Side-chain swaps in a minibinder against the acetyltransferase YwnH

The target is YwnH, a putative phosphinothricin acetyltransferase from the Bacillaceae. The site considered here is a largely nonpolar helical surface bordered by loops and strands, and the binder is a 78-residue protein of three helices. All structures and outcomes that follow are computed, and none is measured.

Target sequence: MVDMVMASVQVREMHRSDWERVRDIYKMGIEGGIATFETKAPDWEEWNKSKLTYGRLVAEIKGNVAGWVAITPYSSRQVYKGVVELGIYVDLDFQGNGIGSALIESILKICQKEGVWTIQAGVFPENIASLALHQKFGFNVVGRREKIAQLHGEWKDVLLLEKKI

Starting binder sequence: QDEMSDAEAQAAAARAQMIELLQEKLKRFSKSKSKDKDDGDSRLRRLKELLQLAEQGNFDDRFFDLAQELQYERFRRQ

Modelled complex:
């Protein structure tokens, strides 16, 4: 491990003007093949419609957006209104700067404030770094969904992670 | 102390889950052919180091860096 001083990570609310950068980071995650079943990044209308209006955060280093989080509702049924699913993406060129940790720490605080009581995440088993990151913040693997869907013709398992707050 | 016992149980479960996953990846890796022998040997060594760290309960910055480097290296080669 190299012990060096890193530029501070600042987490803030996402604005519409961040979309192009957020989409670029999402596209990197899609192209990496271990983060999502998506094969193409959505346009703004699709993304905006699918995400809750609170809990949209970006992480900056020296004014550069380098990561983002957003949440989606688990279900439209009111009994599940406190259950959300987390999506987190970090620019591969900014790895090693604590961006993922800063984003998860911030979204947990917002979720608690907004009355969320369960946060879920789906992680491909091959994404060791993401699993370790989530476990660092108290997510537990509650199940493995074997061969739940295909990505580029390959059946994929998904680890279902969950944190109670 | 119930709080210490719960925290210890959660940490042990997380360690066991990570170990099982890494062992699974190592098994799959040994059954596949690499198109680049040097690259395959490097990824194998990193996976073995990750497993050793997990078995020791070491989920510090070294673990995260190794995991991210393995992911990042794969992306840049494609």
């Amino acid at each position: 491990m190299v012990d060096m001083v890193m530029a501070s990570v600042q987490v803030r609310e996402m604005h519409r003007s961040d979309w192009e950068r957020v989409r670029d980071i999402y596209k990197m995650g899609i192209e990496g093949g271990i983060a999502t079943f998506e094969t193409k990044a959505p346009d703004w209308e699709e993304w905006n419609k699918s995400k809750l209006t609170y809990g949209r955060l970006v992480a900056e280093i020296k004014g550069n957006v380098a990561g983002w989080v957003a949440i989606t509702p688990y279900s439209s049924r009111q009994v599940y209104k406190g259950v959300v699913e987390l999506g987190i993406y970090v620019d591969l060129d900014f790895q090693g700067n604590g961006i993922g940790s800063a984003l998860i720490e911030s979204i947990l605080k917002i979720c608690q404030k907004e009355g969320v009581w369960t946060i879920q995440a789906g992680v491909f088993p091959e994404n060791i770094a993401s699993l370790a990151l989530h476990q660092k913040f108290g997510f537990n693997v509650v199940g493995r969904r074997e061969k739940i869907a295909q990505l580029h013709g390959e059946w994929k398992d998904v680890l279902l992670l969950e944190k109670k707050i | 102390q119930d709080e210490m016992s719960d925290a210890e149980a959660q940490a042990a479960a997380a360690r066991a889950q990570m170990i099982e996953l890494l062992q699974e990846k190592l098994k799959r890796f040994s059954k596949s052919k690499s198109k680049d022998k040097d690259d395959g040997d490097s990824r194998l060594r990193r996976l073995k180091e990750l497993l050793q760290l997990a078995e020791q309960g070491n989920f510090d910055d070294r673990f995260f860096d190794l995991a991210q480097e393995l992911q990042y290296e794969r992306f840049r080669r494609q």

The target's Ile128, Ala129, Leu131, Ala132 and Leu133 lie at the middle of the site. Gln135, Asn140, Val141 and Arg144 flank them on the side facing the binder's first helix, while Glu31, Gly32, Ile34, Leu92 and Gln95 face its third. Each trial makes one or two swaps in the current lead, the best design so far, and is compared with it. Swapped residues always belong to the binder.

The first trial puts aspartate in place of Glu24 in the first helix and glutamine in place of Arg62 in the third, and it scores below the starting design. Glu24 forms a salt bridge with the target's Arg144, whereas aspartate, with the same charge on a shorter arm, holds no lasting contact. The binder's Gln10 also loses its hydrogen bond to the target's Asn140. Neither residue at position 62 engages the target, so insufficient reach at 24 is the likelier cause.

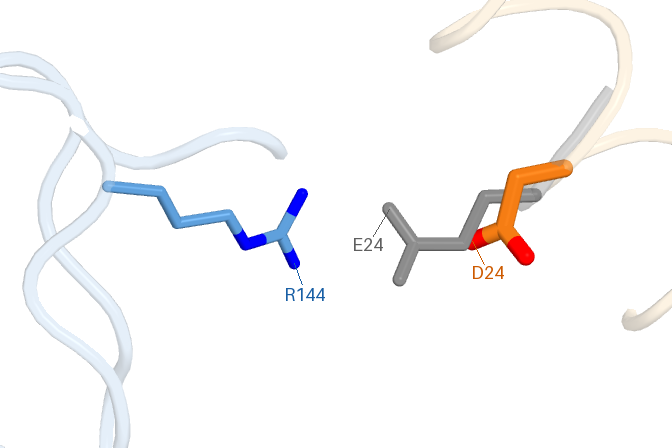
Aspartate in place of Glu24 near the target's Arg144, with the old side chain in gray, the new one in orange and target residues in blue. In every panel, a dashed line is a polar contact in that particular model; some don't hold up in repeat predictions, and the text doesn't count them.

With lysine in place of Arg62 and valine in place of Phe63, both in the third helix, the design scores far below the current lead. No reliable binding arrangement is predicted. Arg62 has no stable partner, but Phe63 rests on the target's Ile128 and Ala132, and a small branched side chain probably cannot cover that surface as the ring does.

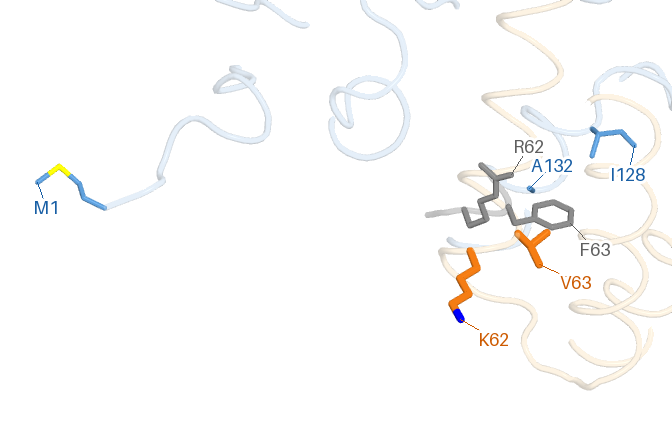
Valine in place of Phe63 and lysine in place of Arg62, with the target's Met1, Ile128 and Ala132.

Aspartate in place of Leu21 and tryptophan in place of Glu24, both in the first helix, are together computed to be highly unfavorable. The binder's placement becomes uncertain. Leu21 lies against the target's Pro125 and Ile128, nonpolar neighbors that offer a carboxylate no compensation for lost water, and tryptophan cannot keep the salt bridge to Arg144. Either change could be responsible.

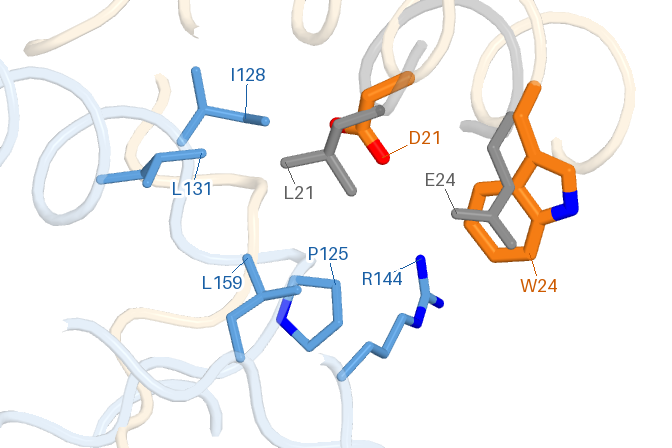
Aspartate in place of Leu21 and tryptophan in place of Glu24, overlaid on the earlier design's pose, with the target's Pro125, Ile128 and Arg144.

The next trial combines asparagine in place of Leu21 with tryptophan in place of Gln68, in the third helix, and scores far below the current lead. Again no dependable complex emerges. Asparagine is neutral but still polar, a poor chemical match for the target's Pro125 and Ile128. Tryptophan, meanwhile, brings a bulky ring where Gln68 touches and hydrogen-bonds to the target's Gln95, so the two effects cannot be separated.

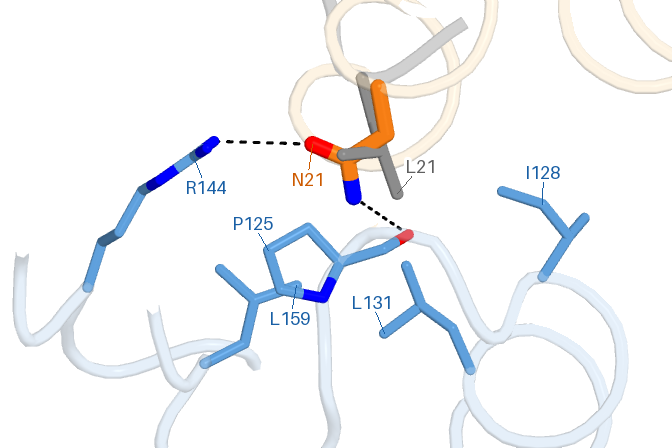
Asparagine in place of Leu21, with the target's Pro125, Ile128 and Leu131.

Serine in place of Gln10, early in the first helix, is computed to be unfavorable. Glutamine hydrogen-bonds to the target's Asn140 and to the backbone of Gly138, while serine only grazes Asn140. Since this swap stands alone, it suggests that a polar group here needs a long enough side chain to reach its partners.

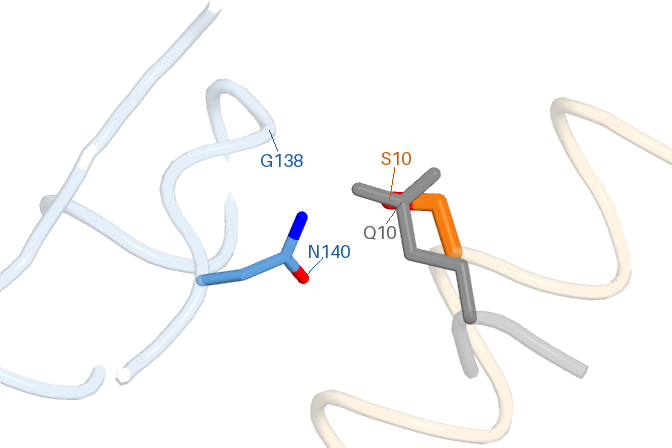
Serine in place of Gln10, with the target's Gly138 and Asn140.

One turn along that helix, valine in place of Ala14 scores below the current lead. Alanine sits against the target's Gln135, and valine touches Val141 as well, but the binder shifts. Its Phe59 now meets the target's Ala132, and its Asp61 pairs with Ser101 and Lys136. In exchange, the binder's Gln10 loses its bond to the target's Gly138, and Gln17 loses its bond to Gln135 and its packing against Val141. The helix seems to approach too closely here to accept added bulk.

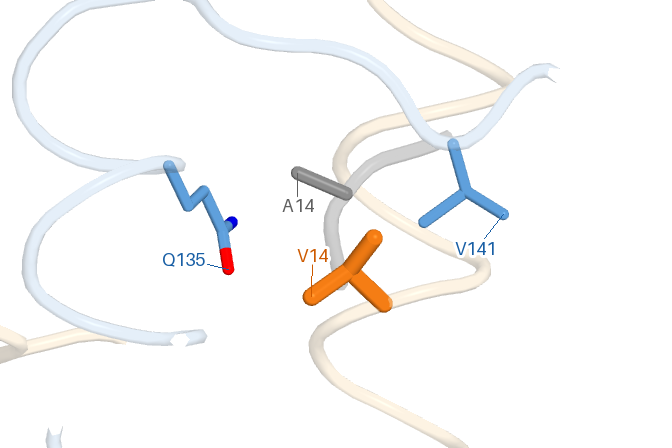
Valine in place of Ala14, with the target's Gln135 and Val141.

Tryptophan in place of Gln17 in the first helix, joined by threonine in place of Gln68, is computed to be unfavorable. Gln17 hydrogen-bonds to the target's Gln135 and the backbone of Val141; tryptophan trades these bonds for broad contact with Leu131, Gln135, Val141 and Leu161. Threonine still touches the target's Gln95 but without the hydrogen bond. The binder's Phe59 gains contact with Gln135, and its Gln10 loses the bond to Gly138. The added nonpolar contact apparently does not offset the combined losses.

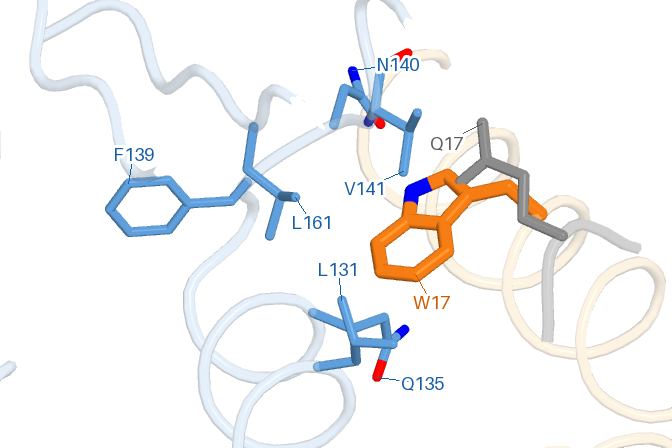
Tryptophan in place of Gln17, with the target's Leu131, Gln135, Val141 and Leu161.

Threonine in place of Gln17, joined by tyrosine in place of Phe75 late in the third helix, scores above the current lead. Threonine gives up glutamine's hydrogen bonds and only brushes the target's Gln135 and Val141, so those bonds are evidently dispensable. Tyrosine keeps phenylalanine's contacts with the target's Glu31 and Leu92, though not with Gly32. Its hydroxyl may suit this partly polar edge, but the contacts do not explain the gain. Both swaps are carried forward.

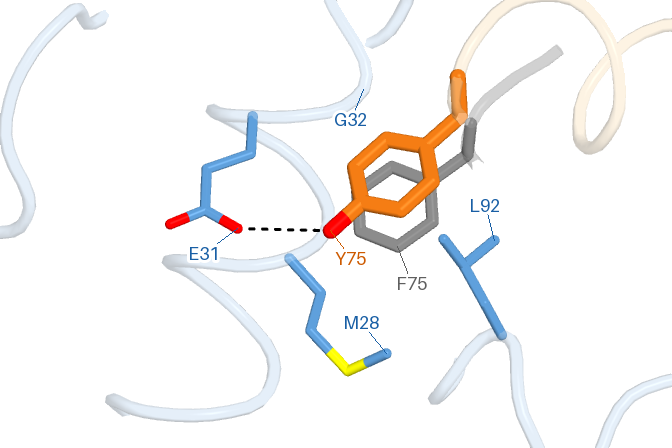
Tyrosine in place of Phe75, with the target's Met28, Glu31, Gly32 and Leu92.

A design with phenylalanine in place of Met18 in the first helix and valine in place of Tyr75 scores far below the current lead. Its position on the target cannot be predicted with confidence. Flexible Met18 fits among the target's Ile128, Leu131 and Ala132, where a rigid ring may be hard to accommodate. Valine, for its part, removes the aromatic surface that meets the target's Glu31 and Leu92.

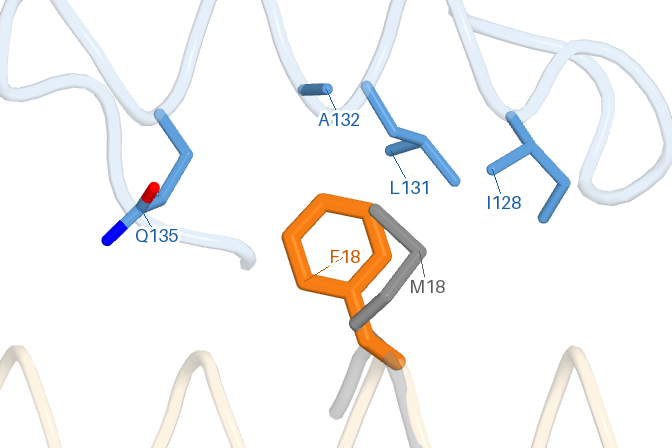
Phenylalanine in place of Met18, with the target's Ile128, Leu131, Ala132 and Gln135.

Leucine in place of Glu24, with phenylalanine in place of Ala67 in the third helix, is computed to be strongly unfavorable. The prediction yields no trustworthy complex. Leucine has no charge to offer the target's Arg144. Ala67 already touches the target's Ile128 and Ala129 with just a methyl group, so a ring there plausibly forces the surfaces apart.

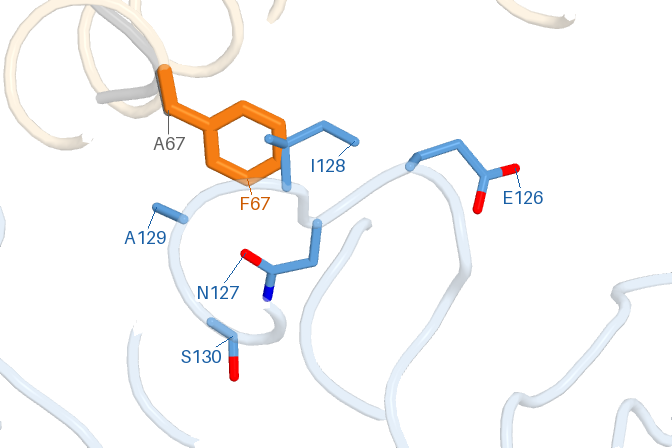
Phenylalanine in place of Ala67, overlaid on the earlier design's pose, with the target's Asn127, Ile128 and Ala129.

Leucine in place of Lys25, in the first helix, is computed to be favorable. Lysine touches the target's Ile128, whereas leucine touches both Ile128 and Glu126, and the binder's Arg28 gains a salt bridge to Glu126. A fully nonpolar side chain probably complements Ile128 better than one ending in a charge. The gain belongs to this single swap, which joins the current lead.

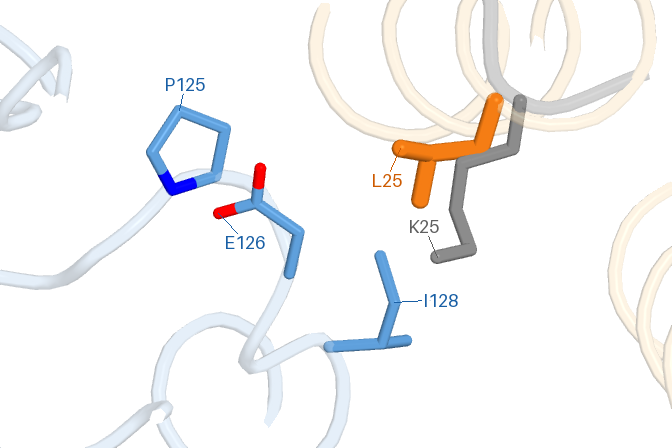
Leucine in place of Lys25, with the target's Pro125, Glu126 and Ile128.

Arginine in place of Glu24, together with glutamate in place of Gln71 in the third helix, scores below the current lead. The salt bridge to the target's Arg144 gives way to two positive charges close together. Glutamate at 71 keeps glutamine's contacts with the target's Ile34 and Leu92, although the binder's Tyr72 loses a hydrogen bond to Asp93. Repulsion is the simplest reading, and it agrees with the other replacements of Glu24, all of which forfeit that ion pair.

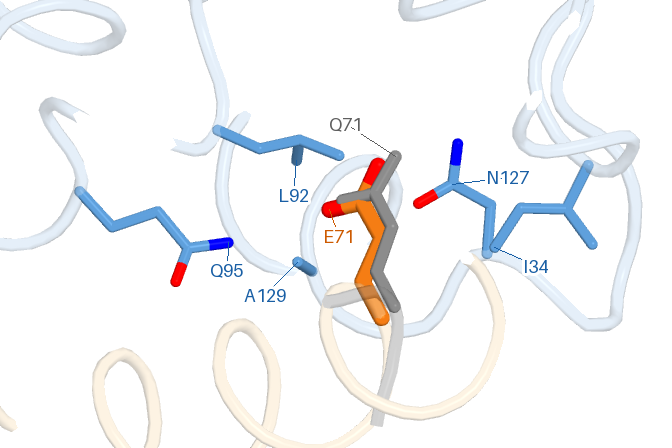
Glutamate in place of Gln71, with the target's Ile34, Leu92 and Gln95.

Tryptophan in place of Leu21 and proline in place of Arg74, in the third helix, make a design that scores far below the current lead. No convincing docked structure results. Tryptophan is nonpolar but may be too large for leucine's space beside the target's Pro125 and Ile128. Arg74 touches the target's Ile34 and hydrogen-bonds to the backbone of Gly32, and proline both removes that side chain and tends to disrupt helices.

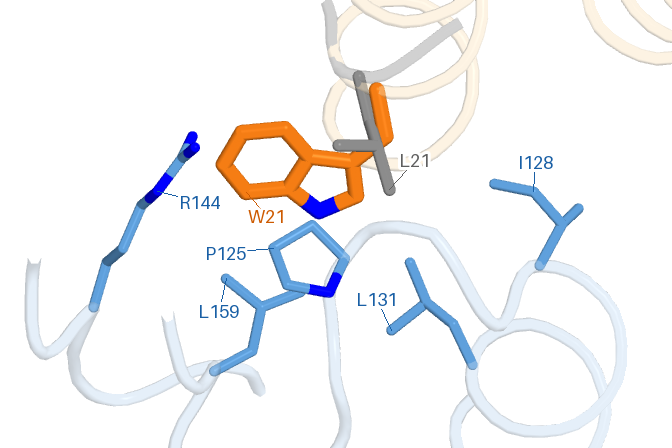
Tryptophan in place of Leu21, with the target's Pro125, Ile128 and Leu131.

Glutamate in place of Gln68 and glutamine in place of Arg74 are together computed to be favorable. At this stage Gln68 touches the target's Gln95 and hydrogen-bonds to the backbone of Gly96; glutamate retains both and adds a backbone hydrogen bond with Gln95. Gln74 stays against the target's Ile34 but lacks arginine's bond to Gly32. The binder's Gln10 also loses packing against the target's Gly138, and Tyr72 its bond to Asp93. A carboxylate is a good acceptor for a loop's amide groups, which may account for the gain, though neither swap is tested alone. Both are kept.

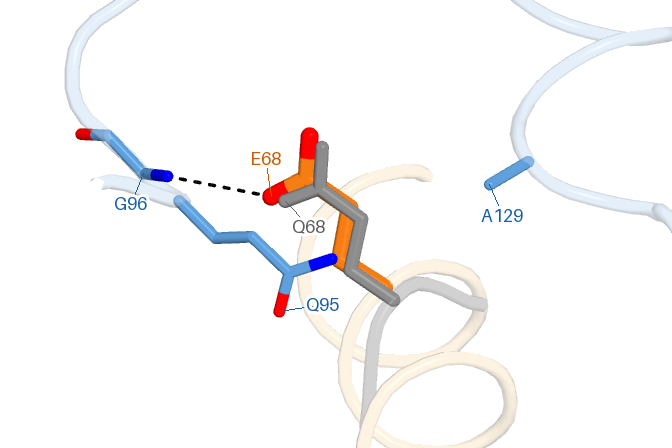
Glutamate in place of Gln68, with the target's Gln95, Gly96 and Ala129.

Lysine in place of Arg28 and threonine in place of Ser30, at the end of the first helix, score about level with the current lead. Arginine touches the target's Glu126 and forms a salt bridge with it, while lysine makes no lasting contact, and position 30 makes none either way. The binder's Ala14 also loses a backbone hydrogen bond with the target's Gln135. These interactions seem to contribute little, and the swaps are not adopted.

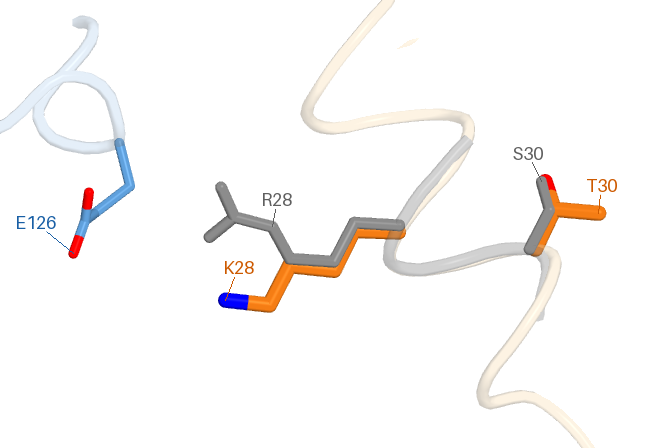
Lysine in place of Arg28 and threonine in place of Ser30, with the target's Glu126.

Asparagine in place of Ser32, in a loop, and isoleucine in place of Leu47, in the second helix, are computed to be roughly neutral. Neither position engages the target before or after these conservative changes. The binder's Arg28 loses its hold on the target's Glu126, again at no evident cost. The current lead stands.

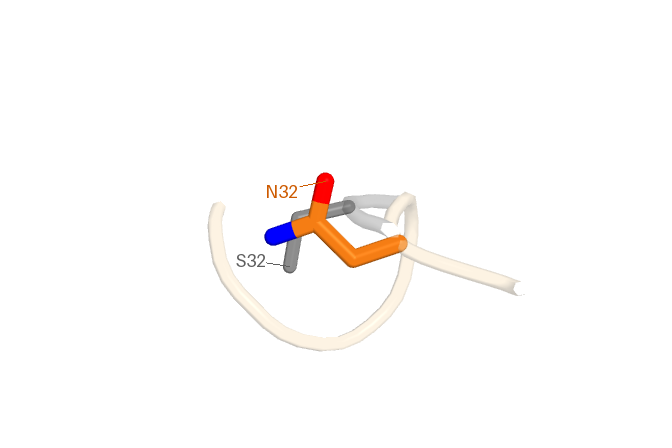
Asparagine in place of the binder's Ser32, with no target residue near enough to be shown.

With arginine in place of Met18 and tryptophan in place of Phe63, the design scores far below the current lead. The binding geometry is left unresolved. Both original residues cover the target's Ile128 and Ala132, and Met18 also meets Leu131. Arginine would bring a charge onto this nonpolar patch, and tryptophan may overfill it. Alongside the earlier trials at these positions, this suggests that shape matters as well as hydrophobicity.

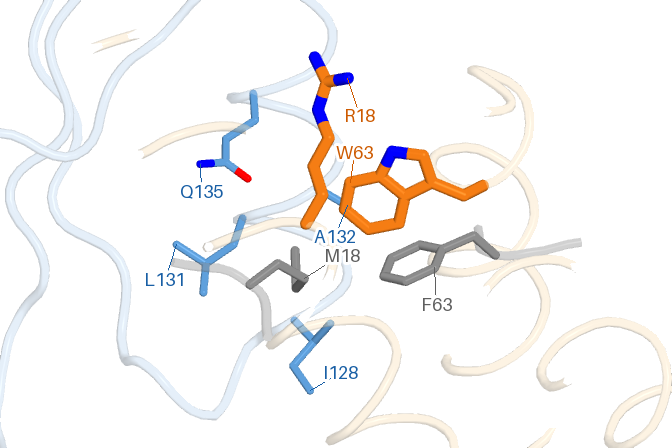
Arginine in place of Met18 and tryptophan in place of Phe63, with the target's Ile128, Leu131, Ala132 and Gln135.

Glycine in place of Phe64 and tyrosine in place of Gln71, both in the third helix, are computed to be unfavorable. Phe64 spans the target's Ala132, Leu133 and Lys136, all of which glycine leaves untouched. Tyrosine keeps glutamine's contact with the target's Leu92 and adds Ile34, but drops a hydrogen bond to Gln95. The binder also loses the backbone bonds between its Ala14 and Gln135 and between its Glu68 and Gln95, and Gln74 parts from Ile34. Removing the ring, in favor of a poor helix former, is a plausible cause, though tyrosine may contribute.

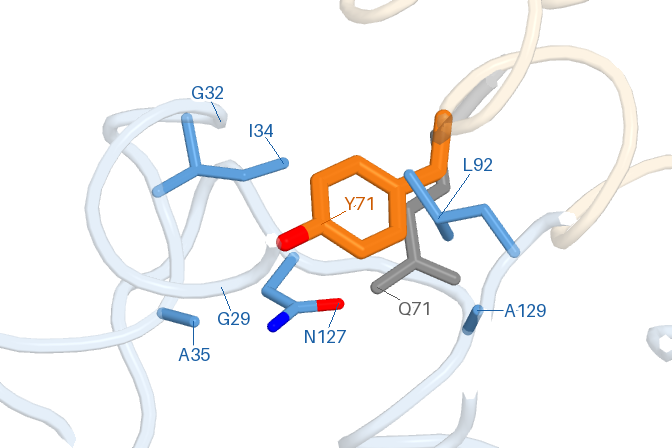
Tyrosine in place of Gln71, with the target's Gly32, Ile34 and Leu92.

The best design overall therefore carries Thr17, Leu25, Glu68, Gln74 and Tyr75. It scores far above the starting design, and its interface is predicted with confidence.

Final binder sequence: QDEMSDAEAQAAAARATMIELLQELLKRFSKSKSKDKDDGDSRLRRLKELLQLAEQGNFDDRFFDLAEELQYEQYRRQ

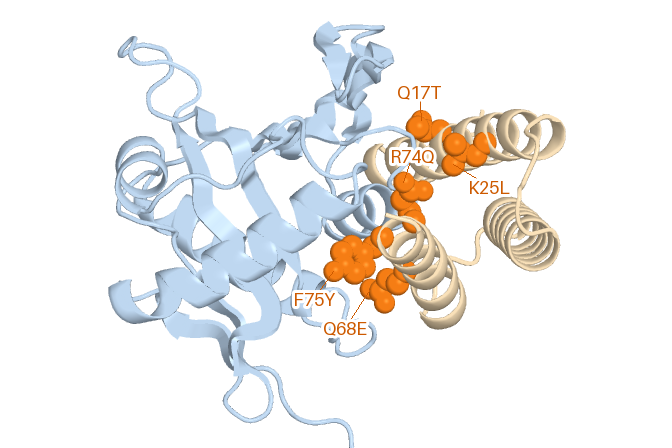
The whole final complex, with the target in pale blue, the binder in pale orange and the side chains that differ from the start as orange spheres.

The predictions favor a binder that covers the target's helix from Ile128 to Lys136 with well-fitted nonpolar side chains: methionine at binder position 18, leucine at 22 and 25, phenylalanine at 63 and 64, and small alanines at the close approaches of 14 and 67. Leucine also appears preferable at 21, although it makes no steady contact in the final model. Around this center, they favor polar groups with enough reach, namely Gln10 for the target's Gly138 and Asn140, Glu24 for Arg144, and Glu68 for Gln95 and Gly96. A modest residue at 17, glutamines at 71 and 74, and an aromatic ring at 75 beside the target's Glu31 and Leu92 complete the interface.

The changes to avoid, by these predictions, are charge or polarity on the nonpolar patch, extra bulk in tight positions, removal of the aromatic rings, a positive charge facing the target's Arg144, and proline or glycine in the binding helices. Only the preferences at 10, 14 and 25 rest on single swaps; the others are inferred from paired swaps or from the modelled contacts.